# Mutating a minibinder against lithostathine-1-beta-like

The target is lithostathine-1-beta-like from Syngnathinae.

Target sequence: MSVRLIVCLFIAVRKCKMAFTLRSFLLLCAIYGLFTNVSSDHKTQVKDNNCPKGWTRLDCHCYIYQPDARMLADAESVCNILGGNVVSIHSSLENAFVLELFEEGRDEDDSALWIGLHDTFNENEFLWLDGSDVDFTAFDEDSGEPDDSTSGCVSLAQDDGEWDTDPCSTDYPFICITEVLTHSH

Starting minibinder: MSKPKFSEEEKAQLKELRKDIFDFAGENAGKKLSDEELAELKAKQALKKEVHKQFVANNRAKQ

A model of the two together, with the target as the first chain:
Amino acid sequence: MSVRLIVCLFIAVRKCKMAFTLRSFLLLCAIYGLFTNVSSDHKTQVKDNNCPKGWTRLDCHCYIYQPDARMLADAESVCNILGGNVVSIHSSLENAFVLELFEEGRDEDDSALWIGLHDTFNENEFLWLDGSDVDFTAFDEDSGEPDDSTSGCVSLAQDDGEWDTDPCSTDYPFICITEVLTHSH
Amino acid sequence: MSKPKFSEEEKAQLKELRKDIFDFAGENAGKKLSDEELAELKAKQALKKEVHKQFVANNRAKQ
């Protein structure tokens, strides 16, 4: 079996782990003439929920709301026990989805949600707790966010889904993220 | 400050607005939104935000 065929078949089988490389996958399959058979990753049917029970799917990730407010470090410990991390956000669409999960589960007193962004290692160097690239932000620029006077943790505001820096010791509810299982049964 | 208690009708309406955003997210998952699609998302969010604010205000007026 040639290396070219192995690479194309590997990409075709691992849809969710390769979702960000769909352009690369299509280019490789165009070279090998397999592009039409692997495009079935566009599902039009009710998909099997490849998320753990109680988790909600978006694309290749599973999300779960945690209503018990904790400081960010303790929230991350809870998410790690559940097999994930405090949520990372990489698009306006994902930000809207996370906000709606928060709205669905929150008490009316809950005004903000922890997300996994922080700059506690180096001031103004924001990092996701799950180690993913910081390729999207939604800071409230009209209110002067992010506030770069101290290192901090990042929350998502209930009213508009914009991000604020807050003291990491603040107790907020949170959302955990994990990856979708790649095989349905 | 007491927590607002939404009527069953208000809860159902908010649930419908939230479902509309969830469905939009699912339909457009894994792609980069066009300017038109992004504007549609923002319009759905703005509508839900406005309806929620109105329901909170209505429940305060019952005090």

All structures and mutational effects described here come from computation, and none was measured in an experiment.

## 1. What does R18E do in the binder's first helix?

Predicted affinity decreases sharply relative to the parent, the best design so far, which stays in place until a variant outranks it. Binder R18 lies against target E100 and E104, whereas the variant cannot be placed reliably. Putting a negative charge beside two glutamates probably causes repulsion.

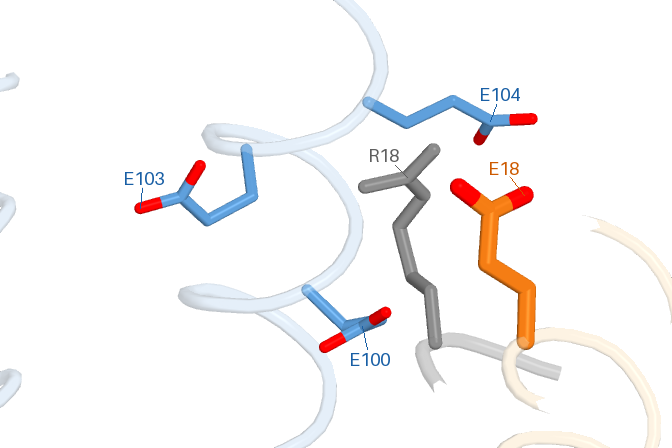
R18E is shown near target E100, E103 and E104, with the old side chain gray, the new one orange and target residues blue. In every panel, a dashed line is a polar contact in that particular model; the text counts only contacts that most of the models share.

## 2. How does K3L fare near the binder's N-terminus?

This variant ranks worse than the parent. From its loop, binder K3 forms salt bridges with target D107 and D109. Leucine has no charge to pair with them, which may explain why the binding mode becomes uncertain.

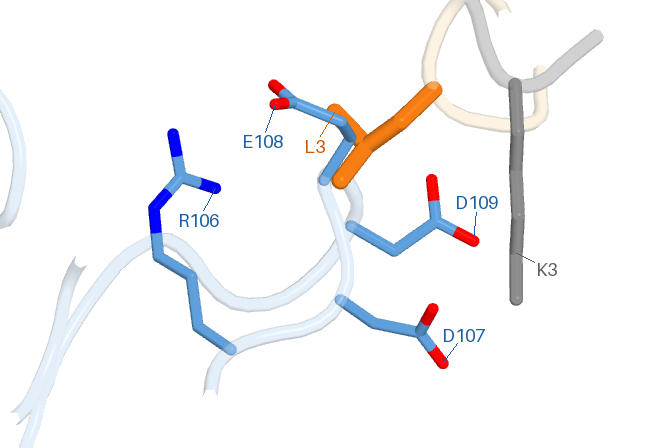
K3L is laid onto the parent's pose beside target R106, D107, E108 and D109.

## 3. What happens with R18W?

The mutation is predicted to be strongly deleterious, and no dependable complex emerges. Tryptophan is large, but it lacks the flexibility and charge that arginine brings to target E100 and E104. Together with R18E, this suggests that the acidic patch prefers a positive partner.

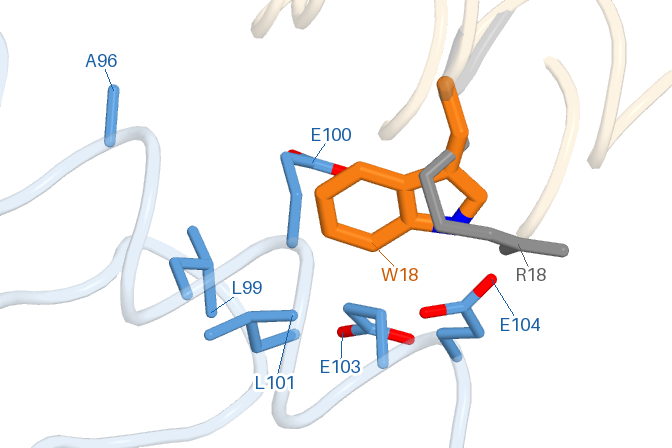
R18W is overlaid on the parent's pose near target E100, E103 and E104.

## 4. What is the effect of A29D, in the loop between the binder's helices?

It is computed to be highly unfavorable. Binder A29 nestles against target L58 and D59, while the variant's position is unresolved. A carboxylate would plausibly suit neither the nonpolar leucine nor the like-charged aspartate.

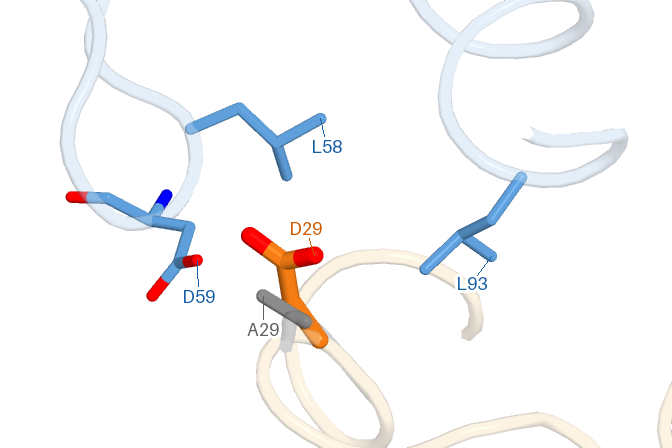
A29D is superimposed on the parent's pose with target L58, D59 and L93.

## 5. And A29G at the same position?

Predicted affinity again decreases steeply, with no trustworthy placement. Glycine removes the methyl group that meets target L58 and D59 and may loosen the binder's loop. Since both replacements lose ground, a small nonpolar side chain seems to fit best here.

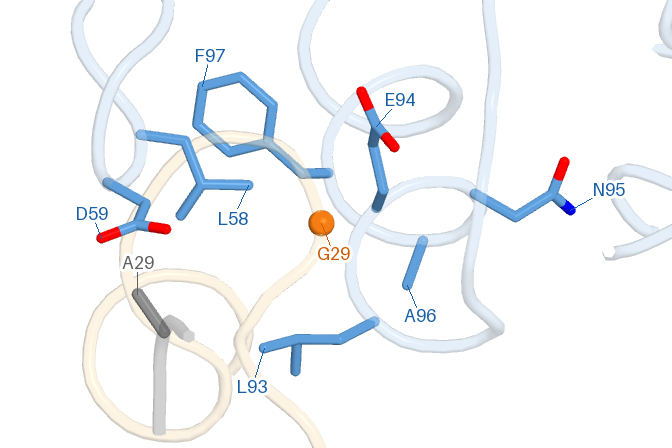
A29G is laid onto the parent's pose near target L58, D59, L93 and F97.

## 6. What does L41Y do in the binder's second helix?

The variant ranks far worse. Binder L41 rests on L93 and A96 of a target helix, and with tyrosine the model settles on no clear arrangement. The rigid ring and polar hydroxyl may be a poor match for this nonpolar spot.

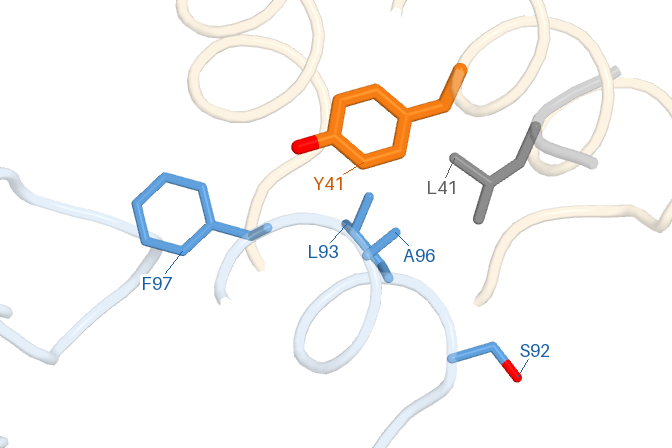
L41Y appears with target S92, L93, A96 and F97.

## 7. How does L41I compare?

It is predicted to diminish binding, though less severely than tyrosine, and its docking is also uncertain. Isoleucine is as large as leucine but branches closer to the backbone. The fit against target L93 and A96 therefore seems to depend on shape as well as hydrophobicity.

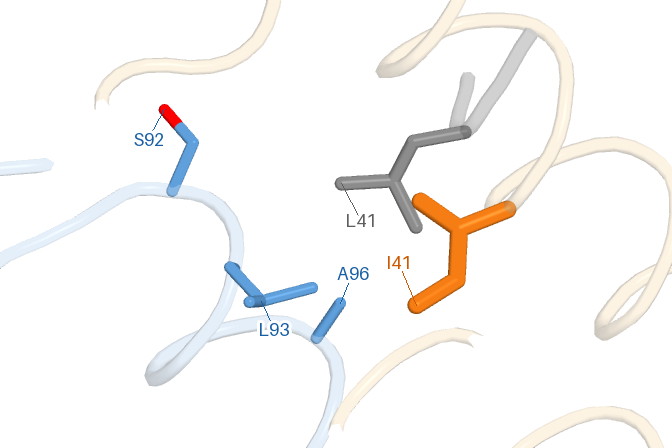
L41I is drawn beside target S92, L93 and A96.

## 8. What follows from K3I?

Predicted affinity decreases markedly, and the complex is poorly defined. Like leucine, isoleucine cannot keep the binder's salt bridges to target D107 and D109. The contacts do not explain why it fares worse than K3L.

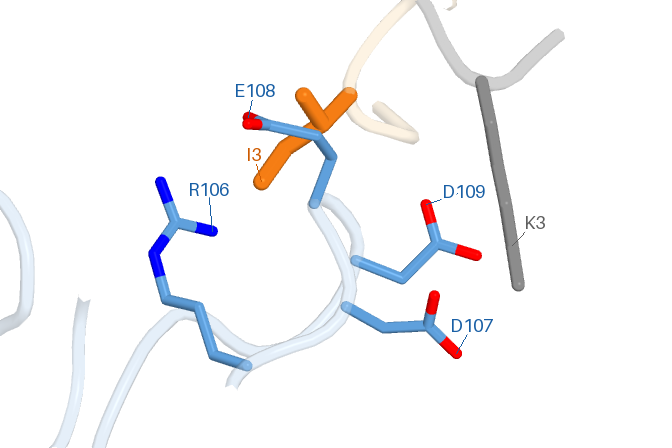
K3I is overlaid on the parent's pose with target R106, D107, E108 and D109.

## 9. Where does L41V rank?

It ranks much worse than the parent and yields no convincing binding mode. Valine is shorter than leucine and less suited to a helix, so it may struggle to reach target L93 and A96. Larger, smaller and differently branched side chains all fall behind leucine at binder position 41.

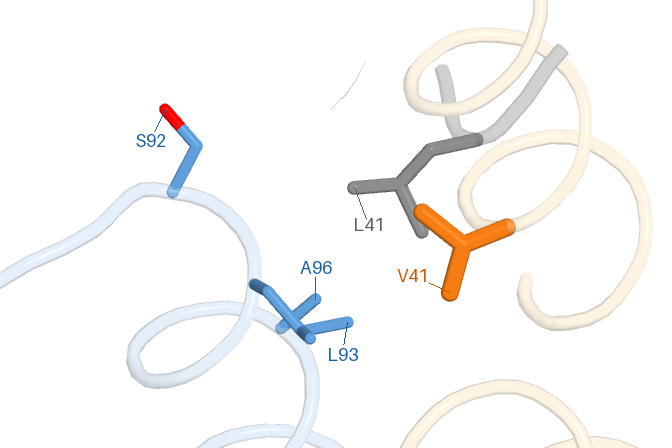
L41V is shown with target S92, L93 and A96.

## 10. What comes of L33F in the binder's connecting loop?

The mutation is computed to be very unfavorable. Binder L33 is one of several residues gathered around target L93. A broad, flat ring may crowd that cluster, although the variant is modelled too uncertainly to show a clash.

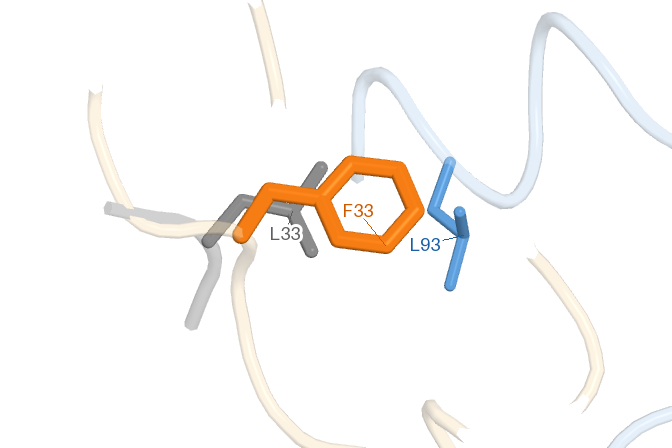
L33F is superimposed on the parent's pose next to target L93.

## 11. How does K3Y turn out?

It is predicted to be deleterious. Binder Y3 leans on target E108 and hydrogen-bonds to target Q158, but the salt bridges to D107 and D109 are gone. Elsewhere, binder K49 gains packing and a salt bridge with target D160. These additions apparently do not make up for losing the lysine, so new contacts alone do not ensure a better design.

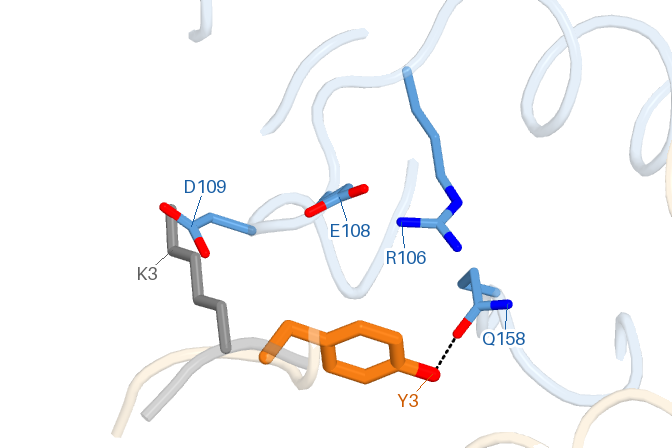
K3Y is shown near target R106, E108, D109 and Q158, with the old binder laid onto the new pose.

## 12. What does Q45L change in the binder's second helix?

Predicted affinity decreases. Binder Q45 only grazes target A96 and L99. Leucine might seem a natural partner for these nonpolar residues, yet the variant finds no well-supported position, and the contacts offer no clear reason.

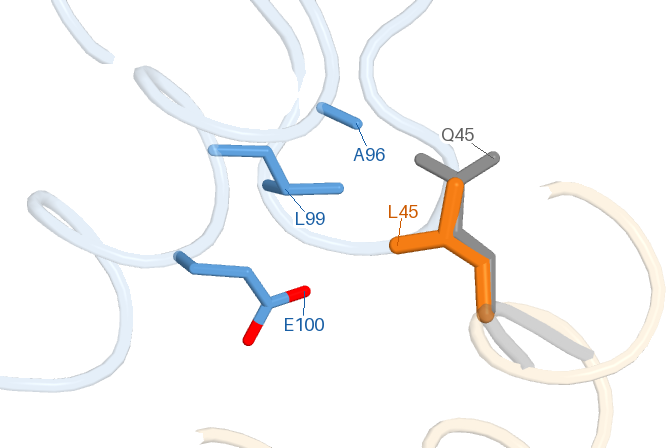
Q45L is laid onto the parent's pose beside target A96, L99 and E100.

## 13. What about L38I, earlier in that helix?

This variant ranks worse, and its placement is doubtful. Binder L38 makes only marginal contact with target S92, which says little about the loss. One possibility is that branching near the backbone disturbs the binder's own helix.

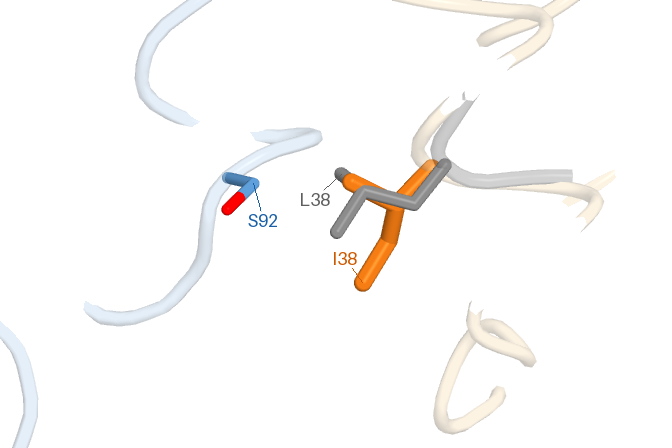
L38I is drawn next to target S92.

## 14. How does F22H affect the binder's first helix?

It is predicted to diminish binding greatly. Binder F22 lies across target F97, E100 and L101, whereas the histidine variant cannot be docked with any certainty. A smaller, more polar ring probably covers F97 and L101 less well.

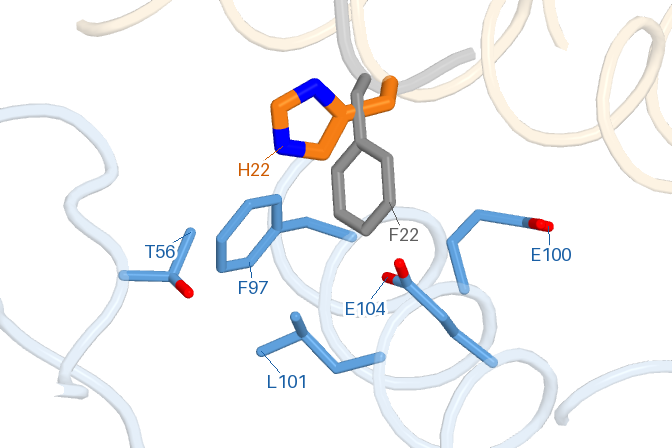
F22H appears among target T56, F97, E100, L101 and E104.

## 15. What is the result of A25K?

The mutation is predicted to be severely deleterious, leaving the complex unresolved. Binder A25, in the first helix, tucks against target L93 and F97. Lysine would likely push a long, charged side chain into a tight hydrophobic space, even though the target is acidic nearby.

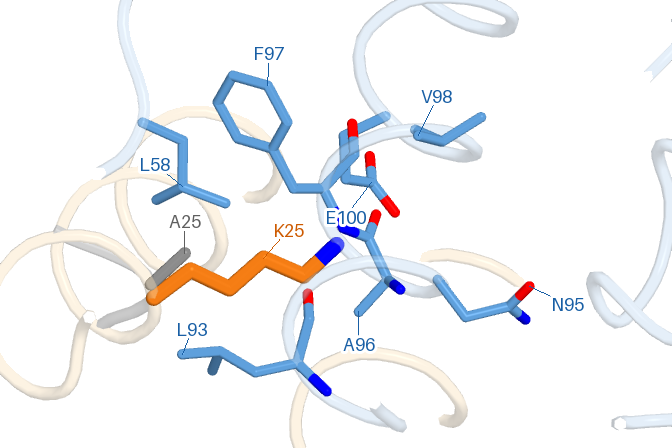
A25K is overlaid on the parent's pose near target L58, L93, A96 and F97.

## 16. What does G26Y do one residue along?

It is predicted to boost binding greatly, and this variant becomes the parent. Binder G26 only brushes target L58, and Y26 does much the same, so the contacts do not account for the gain. Replacing glycine may steady the first helix, and the ring may shelter nearby nonpolar surface.

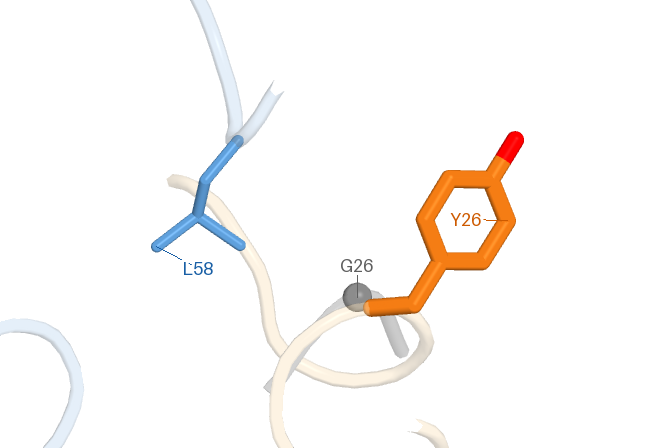
G26Y is shown beside target L58.

## 17. How does P4I fare when added to G26Y?

Predicted affinity increases, and P4I is carried forward too. Binder P4 sits against target E108 from the N-terminal loop, while I4 makes only faint contact with it. Meanwhile, binder Y26 now packs against target F97. The benefit may be indirect, with the loss of proline freeing the loop and letting the binder settle differently.

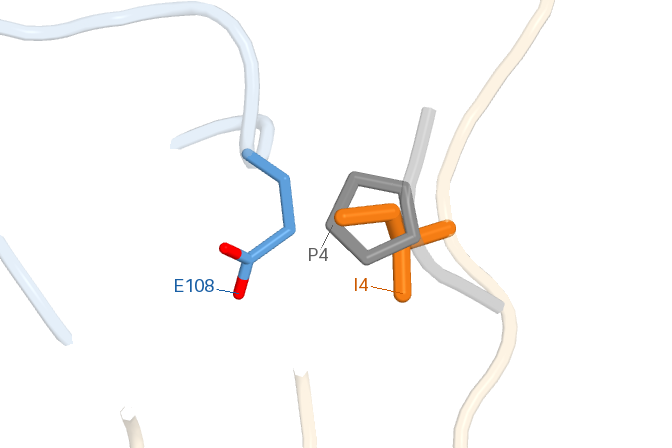
P4I is drawn with target E108.

## Which design is best overall?

The P4I/G26Y variant ranks far better than the starting design, and its interface is predicted with confidence.

Final minibinder: MSKIKFSEEEKAQLKELRKDIFDFAYENAGKKLSDEELAELKAKQALKKEVHKQFVANNRAKQ

In this model, binder Y26 lies against both target L58 and F97, and binder F6 rests on target E108. Binder L41 also reaches target S92, and binder H52 hydrogen-bonds to target R106 as well as E108.

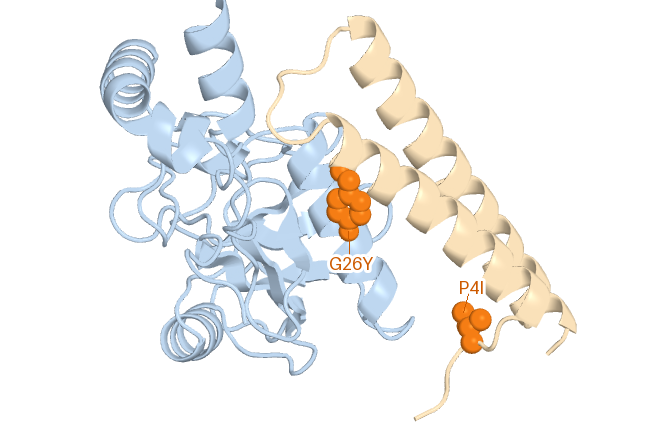
The final complex is shown with the target pale blue, the binder pale orange and the side chains at positions 4 and 26 as orange spheres.

## What does this target want from a binder?

The predictions favor closely fitted nonpolar side chains over target L58, L93, A96, F97 and L101. On the binder, that means phenylalanine at 22, alanine at 25 and 29, and leucine at 33 and 41. Tyrosine is strongly favored over glycine at 26. Binder F24 and N28 also help surround target L93, though neither is tested by mutation.

At the target's acidic patches, the predictions favor positive charge: binder R18 beside E100 and E104, and binder K3, which pairs with D107 and D109 in the starting model. Binder K48 forms a salt bridge with target E100, and binder K49 meets target D159, but both are untested. Isoleucine is preferred to proline at binder position 4, at least alongside Y26.

The changes to avoid, by these predictions, are removing the positive charge at binder position 3 or 18, adding charge at 25 or 29, trimming A29 to glycine, making the ring at 22 more polar, and reshaping the leucines at 33 and 41. Light contact is no guarantee that a position is free to change, since binder L38 and Q45 both outrank their replacements.